# A nanobody against CWF19-like protein 2

A tryptophan sits on a helix in CWF19-like protein 2 from Rhabditida, at a site where hydrophobic helical surfaces meet charged side chains and a short loop. Variants of a nanobody against this site were each compared with the template, the best design up to that point. All structures, and all verdicts on whether binding rose, fell or held, were computed rather than measured.

Target sequence, possibly a single domain: MAKALPRRLYVYRAFHEHKRLEKSFDDCARCIDSSKLAKHNIIAIGINTYLAVVEWDGLDEEHCIIVPTQHSSSTIQLDENVWDEMRLWRKGLVAMWKQEGKDCVFMEMSRHVDSNPHVIVECIPLDVEMGDVAPIYFKKAINECEGEYMDNKKLIETKDLRKQIPKGFSYFAVDFGLSNGFAHVIENHELFPSNFGTEIIAGMLDLPPKKWRKREKDDLAKQRSRAEKFKKMWEPYDWTKRLRKQDDEA

Starting nanobody: QVQLVESGGGLVQAGGSLRLSCAASGFTFIFNYMAWFRRAPGKEREFVAYISIYSKYTEYTDSVKGRFTISRDHAKNTVSLQMNSLRPEDTAVYYCAKSFLASSLERGYWGQGTRVTVSA

Modelled complex:
Amino acid sequence: MAKALPRRLYVYRAFHEHKRLEKSFDDCARCIDSSKLAKHNIIAIGINTYLAVVEWDGLDEEHCIIVPTQHSSSTIQLDENVWDEMRLWRKGLVAMWKQEGKDCVFMEMSRHVDSNPHVIVECIPLDVEMGDVAPIYFKKAINECEGEYMDNKKLIETKDLRKQIPKGFSYFAVDFGLSNGFAHVIENHELFPSNFGTEIIAGMLDLPPKKWRKREKDDLAKQRSRAEKFKKMWEPYDWTKRLRKQDDEA
Amino acid sequence: QVQLVESGGGLVQAGGSLRLSCAASGFTFIFNYMAWFRRAPGKEREFVAYISIYSKYTEYTDSVKGRFTISRDHAKNTVSLQMNSLRPEDTAVYYCAKSFLASSLERGYWGQGTRVTVSA
């Protein structure tokens, strides 16, 4: 499966990881307390996570993200209650999109790079025909990524991601609705694209190259329009309303 | 086994035309981006053009826009590059390439190439 770093490199890396972590918290635009957080895109806030529409021109009008409120580099590092809450959003989104006759994918890219990015789970609805073939596209792309000389298997068929990827490892993971999915341990960051999942979906749907090459912020009016439409559609599925009622009554 | 076999190169005078062809086998053609790259003598390889999985999108390097046209034929598993208004600076070995991702075409699988020489 995945391979650990040598002991001496671990000690050196731990010292420099501490310094990078301190800086990354200051620069993060995803932490719930960050002044840089695009609050107009937030759809709903749970106890330890939130749901938001993306601030760029996404792969779909309903392209959204599930984000832990506290800074973390991966979902497999999350405490059990935060992990469970991240998954609760997925159940709601699947129910919402099934009502629209759609499938969906959920993707995570966890890279251990100097910027220490705050993890997001990208959520993208797909027409049923595209949802049916999505596993084929991801499987082939994963099997062709990076070089032929890897320590880890290219394709991991996931059952429980947390048991199959060691904490601290870089990875890409995709799930198809609530079904099992795939994962890939990233060994050569130069050969593995930072927009891997986005490019696969864009290619599968034959979308314009701009959809996967750059994530430039969309016009603010467009962002607000997408958020407003999404809130309306999400409202019947919004489990977080019970949290607000409980607070008001206490 | 993956095979990309380029053909159609040769010697042509400036202003002339050539049509390159790339025969593909050993992989699922309809899941792949296809591209042409070139390497002029003493230079690094250069992107020329690519075509998307369903041929809806193409891109070209600036120096060939309006002169070169990439196309693909899913029934024949071929990719073509029509090169018009050729210039001496187009002299190079032209390589067909494939990848499941457009961003990985340069590091993808390449054929052996076909030589194009454009005389003044």

That tryptophan, Trp212, lay against the nanobody's CDR3, which also reached the helices bearing Glu144 and Glu199. CDR2 followed the target loop from Asp206 to Pro209, and CDR1 met Ile136, Tyr137 and Gly203. Throughout, residues numbered 136 or higher are the target's, and the rest are the binder's.

## The surface around Trp212 and Glu199

Y33W enlarged the binder's Tyr33, a CDR1 residue that rested on target Gly203. In the prediction, variant Y33W behaved as a binder roughly equivalent to the template. The indole lay against Trp212 instead, and binder Tyr50 gained a hydrogen bond to Arg213. These gains may simply have offset the lost contact, and the edit was not kept.

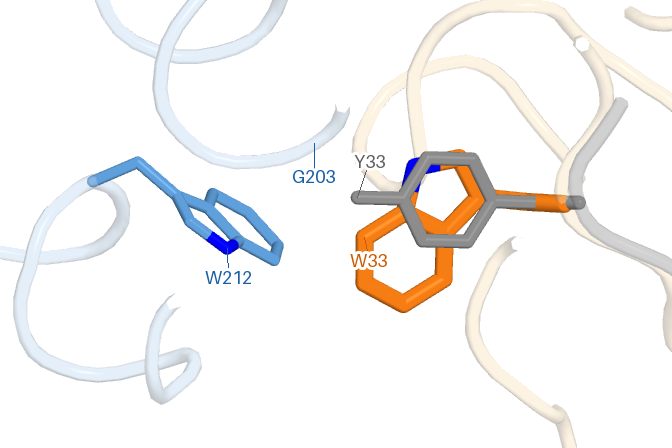
Y33W beside Gly203 and Trp212, with the old side chain in gray, the new one in orange and target residues in blue. Only one of the repeated predictions is pictured each time, with dashes for its possible hydrogen bonds; the text follows the consensus of the predictions, so the two can differ.

F31D/S52N/S103K altered all three CDRs. Phe31 had covered target Ile136 and Tyr137, while Ser52 and Ser103 had hydrogen-bonded to Asp206 and Glu199, respectively. The predicted effect on binding was strongly detrimental. No reliable complex emerged. A carboxylate on a hydrophobic patch and larger replacements for both serines were all plausible causes.

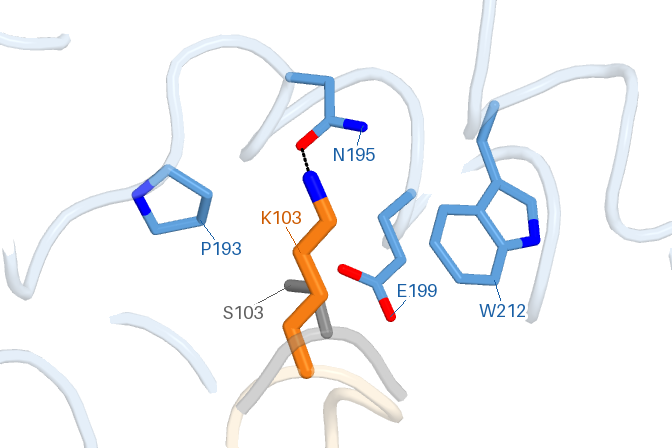
S103K with target Pro193, Asn195, Glu199 and Trp212.

A102H replaced the CDR3 alanine that touched target Trp212 and made a backbone hydrogen bond to Glu199. Its computed affinity was classed as compromised. The binding geometry was uncertain, but an imidazole may have been too large for a space that suited a methyl group.

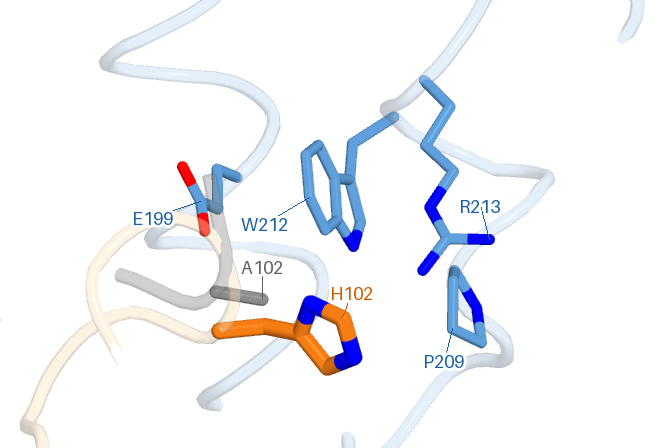
A102H among target Glu199, Pro209, Trp212 and Arg213.

F31R/S52D/L101G changed Phe31, on target Ile136 and Tyr137; Ser52, bonded to Asp206; and Leu101, which nestled against Phe196, Glu199 and Ile200. In this variant, modelled recognition of the target was far poorer, with no dependable pose. Asp52 could have repelled Asp206, and the other edits removed hydrophobic surface, but their shares could not be separated.

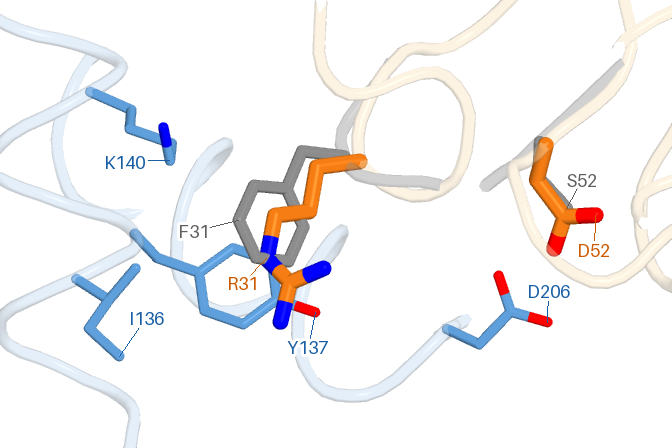
F31R and S52D laid onto the template's pose, with target Ile136, Tyr137, Lys140 and Asp206.

S103N acted on Ser103 alone, which held target Glu199 through both backbone and hydroxyl. As a result of the edit, predicted affinity decreased, and the nanobody could not be placed with confidence. Asparagine can also donate hydrogen bonds, so the shorter reach of serine probably mattered.

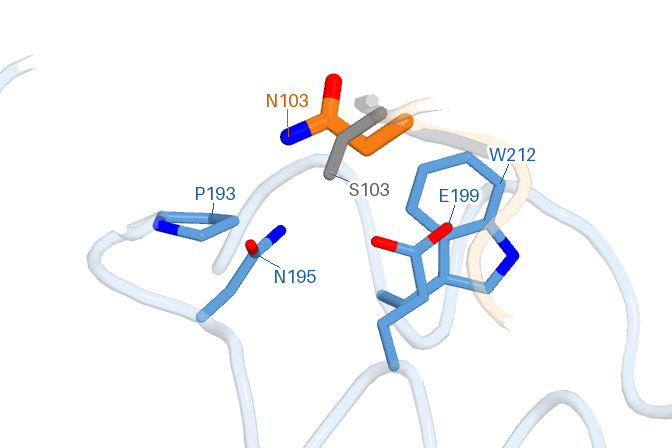
S103N near target Pro193, Asn195, Glu199 and Trp212.

## The Asp206 loop and its neighboring helices

K56I put a branched hydrocarbon in place of Lys56 in CDR2, which leaned on target Asp206 and formed a backbone hydrogen bond with it. With this edit, engagement with the target was expected to be impaired. No clear pose was obtained, though losing a positive charge beside the aspartate offered one explanation.

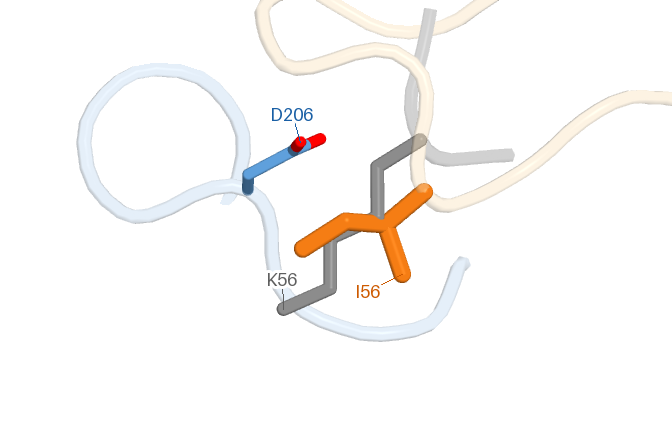
K56I next to target Asp206.

F100R introduced a charge in CDR3, where Phe100 lay across target Lys140, Ala141 and Glu144. The variant was predicted to bind about as well as the template. Arginine preserved the packing and formed a salt bridge with Glu144, but also came close to the positive Lys140. Attraction and repulsion may have cancelled, and the template kept Phe100.

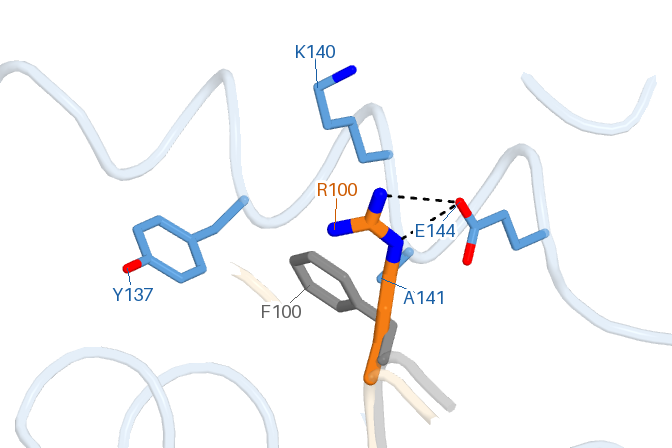
F100R with target Tyr137, Lys140, Ala141 and Glu144.

K56G removed the lysine side chain that rested on target Asp206. The computed effect on binding was detrimental, and the pose was uncertain. Flexible glycine and branched isoleucine had now both fallen short, suggesting that the charge or long reach of lysine was useful here.

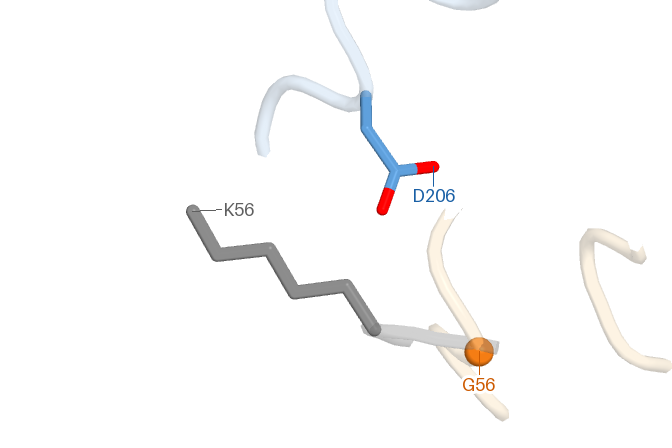
K56G superimposed on the template's pose beside target Asp206.

Y57E/L101A/S103Y replaced Tyr57, which stretched along the target loop from Asp206 to Pro209, together with Leu101 on the Phe196 helix and Ser103 at Glu199. Predicted affinity fell into the compromised class. No convincing complex formed in the model. Reduced packing at positions 57 and 101, or crowding at 103, could each have contributed.

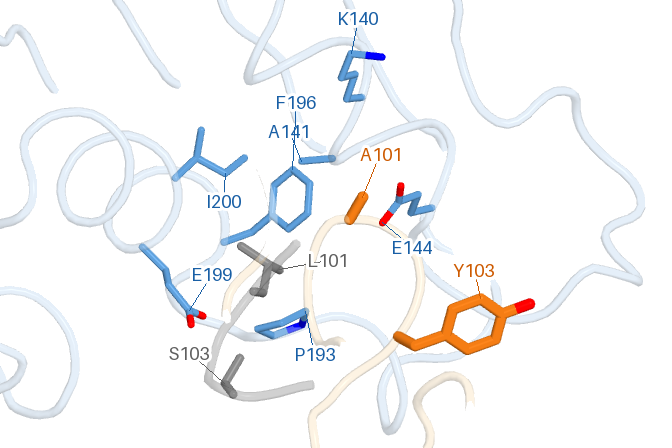
L101A and S103Y laid onto the template's pose, with target residues including Ala141, Phe196, Glu199 and Ile200.

Y33T/Y57E/R107N exchanged the tyrosines on target Gly203 and the Asp206 loop, along with Arg107 in CDR3, which only grazed Leu191. Recognition of the target was predicted to be much poorer, and the contacts could not be established. Both variants carrying Y57E had lost ground, consistent with an acid being unwelcome near Asp206, although that edit was never tested alone.

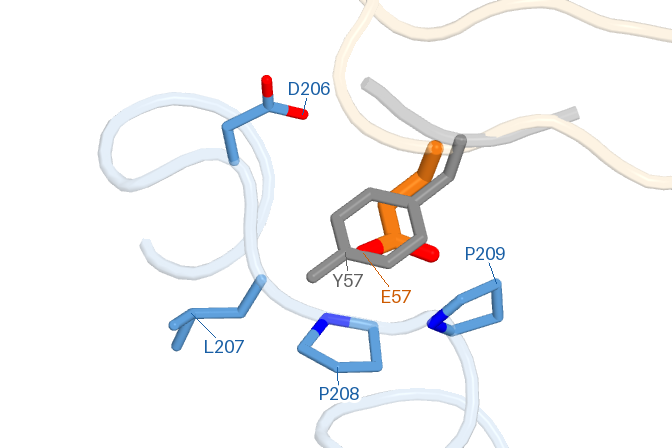
Y57E along target Asp206, Leu207, Pro208 and Pro209.

I53H/Y54I/R107T changed Ile53, which touched target Tyr137 and Gly203, its CDR2 neighbor Tyr54, which lay on Asp206, and Arg107 at the edge of Leu191. As a result, computed affinity decreased. Without a trustworthy pose the cause remained open, but a more polar residue at 53 or the missing ring at 54 might have loosened CDR2.

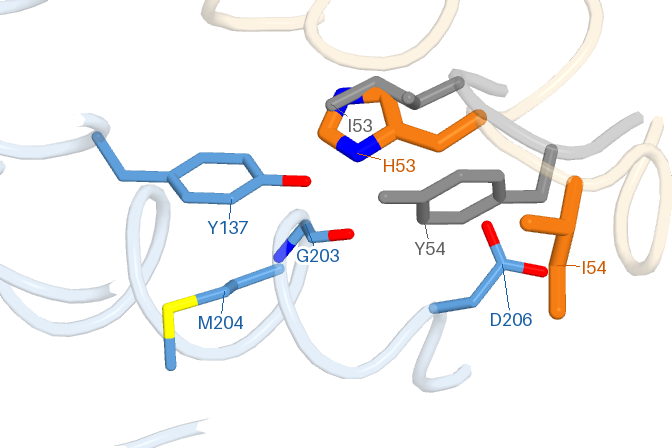
I53H and Y54I with target Tyr137, Gly203, Met204 and Asp206.

L101F set an aromatic ring where Leu101 met target Phe196, Glu199 and Ile200. With this edit, engagement was expected to be preserved. Phenylalanine retained those partners and also reached Ala141. The patch apparently accepted a larger hydrophobic residue without rewarding it, and leucine stayed in the template.

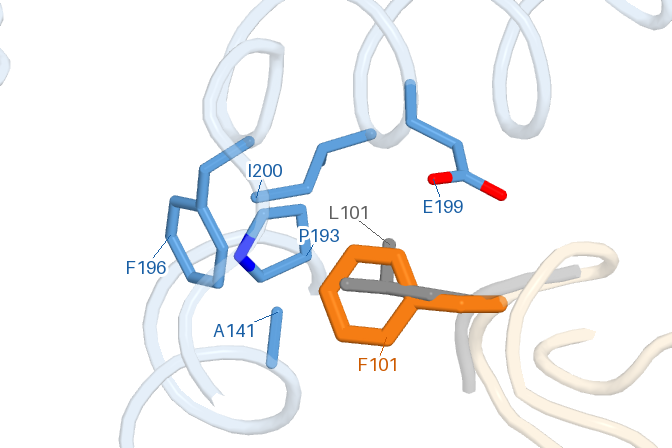
L101F among target Ala141, Pro193, Phe196, Glu199 and Ile200.

S52I replaced the CDR2 serine that hydrogen-bonded to target Asp206. Variant S52I was modelled as a severely compromised binder, with no settled pose. Isoleucine lacks a hydroxyl, and its nonpolar bulk probably crowded the aspartate or distorted CDR2. The earlier variants that enlarged Ser52 had also fared very poorly, though in the company of other edits.

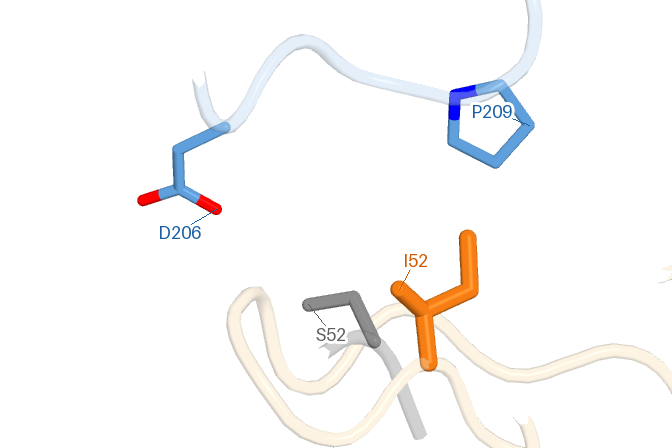
S52I beside target Asp206 and Pro209.

## The helix from Ile136 to Glu144

K56Y/F100I/L101H altered Lys56 at target Asp206, Phe100 on Lys140, Ala141 and Glu144, and Leu101 on the Phe196 helix. The predicted effect on binding was detrimental, and the complex was poorly defined. Other replacements of Lys56 had been costly on their own, so the result said little about the two CDR3 edits.

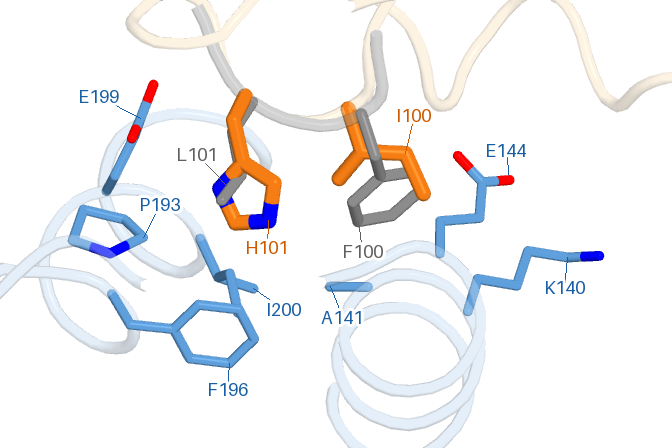
F100I and L101H with target residues including Lys140, Glu144, Phe196 and Ile200.

F31M exchanged the CDR1 ring on target Ile136 and Tyr137 for a flexible thioether chain. In the prediction, variant F31M behaved as an improved binder. Methionine kept both contacts and added Lys140, perhaps because an unbranched chain could follow the helix surface more closely than a rigid ring. This variant became the template.

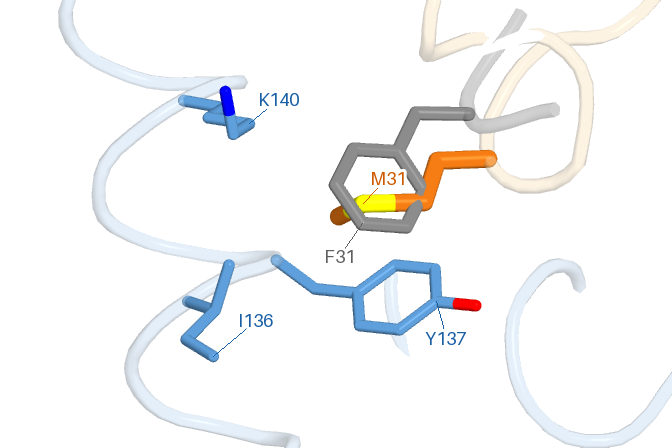
F31M against target Ile136, Tyr137 and Lys140.

F100M, made with Met31 in place, applied the same exchange to the CDR3 phenylalanine on target Lys140, Ala141 and Glu144. Modelled recognition of the target was far better. Met100 held those contacts and extended to Tyr137. Arginine, also long and flexible, had been neutral here, so the benefit probably came from pliable packing without a charge beside Lys140. The edit was carried forward.

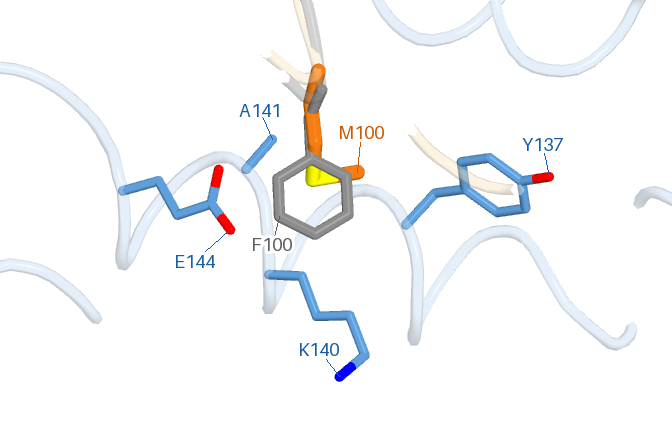
F100M against target Tyr137, Lys140, Ala141 and Glu144.

N32Y/I53Y/S55G was built on the template carrying both methionines. There, Asn32 just brushed target Glu144, Ile53 touched Gly203 and made a backbone hydrogen bond to Asp206, and Ser55 scarcely met Asp206. As a result of these edits, predicted affinity increased, and all three were kept.

Tyr32 lay against Glu144 and hydrogen-bonded to it, Tyr53 spanned Tyr137, Gly203 and Met204, and Gly55 had no lasting contact. Nearby, binder Tyr50 gained a hydrogen bond to Arg213, and Tyr54 traded its backbone hydrogen bond with Asp206 for a bond to the backbone of Met204. Tyr33 left Gly203, and Ser52 lost its bond to Asp206. The new aromatic contacts plausibly outweighed these losses, but no single edit could be credited.

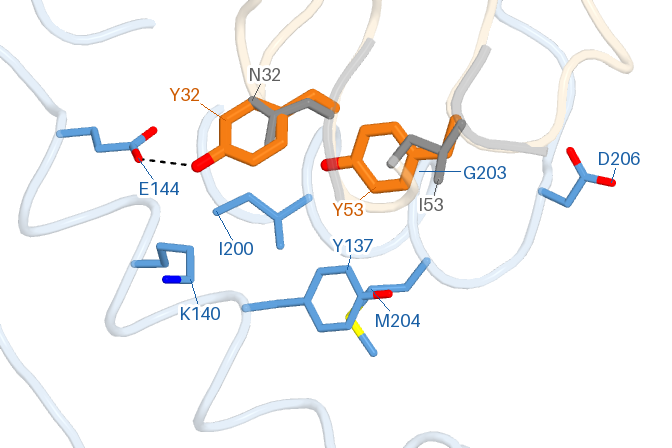
I53Y and N32Y with target residues including Tyr137, Glu144, Gly203 and Met204.

## The interface as a whole

The best design overall was F31M/N32Y/I53Y/S55G/F100M. It had a confidently modelled interface and was predicted to bind far better than the starting nanobody.

Final sequence: QVQLVESGGGLVQAGGSLRLSCAASGFTFIMYYMAWFRRAPGKEREFVAYISYYGKYTEYTDSVKGRFTISRDHAKNTVSLQMNSLRPEDTAVYYCAKSMLASSLERGYWGQGTRVTVSA

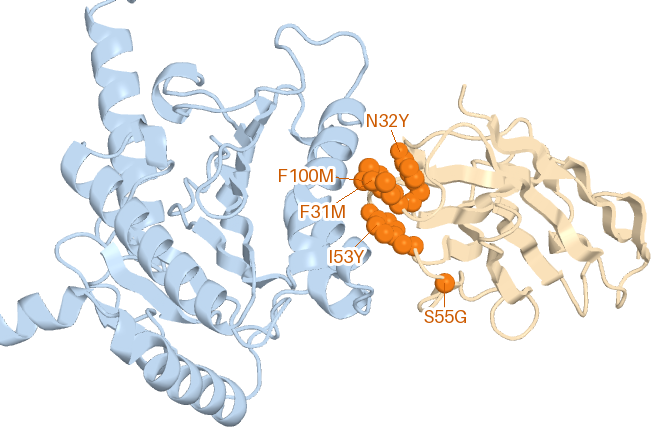
The final complex, with the target in pale blue, the binder in pale orange and side chains that differ from the start as orange spheres.

Along the target helix from Ile136 to Glu144, the predictions favored flexible, nonpolar side chains at binder positions 31 and 100, where methionine surpassed phenylalanine in separate variants. Tyrosines at 32 and 53 were favored as a set with Gly55. Against target Phe196 and Ile200, position 101 was served about equally by leucine or phenylalanine, while the small Ala102 and Ser103 suited the hydrogen bonding around Glu199.

At the target's Asp206 loop, the predictions favored keeping Lys56 and a small residue at 52, where size may have mattered more than the hydrogen bond that the best design lacked. Tyr54 and Tyr57 covered this loop, and binder Tyr50 and Glu59 engaged Arg213, although none of these four was tested alone. The predictions argued against added bulk at 52, 102 or 103 and against removing Lys56. Less certainly, because the evidence came from combined edits, they also disfavored a charge at 31, an acid at 57 and a very small residue at 101.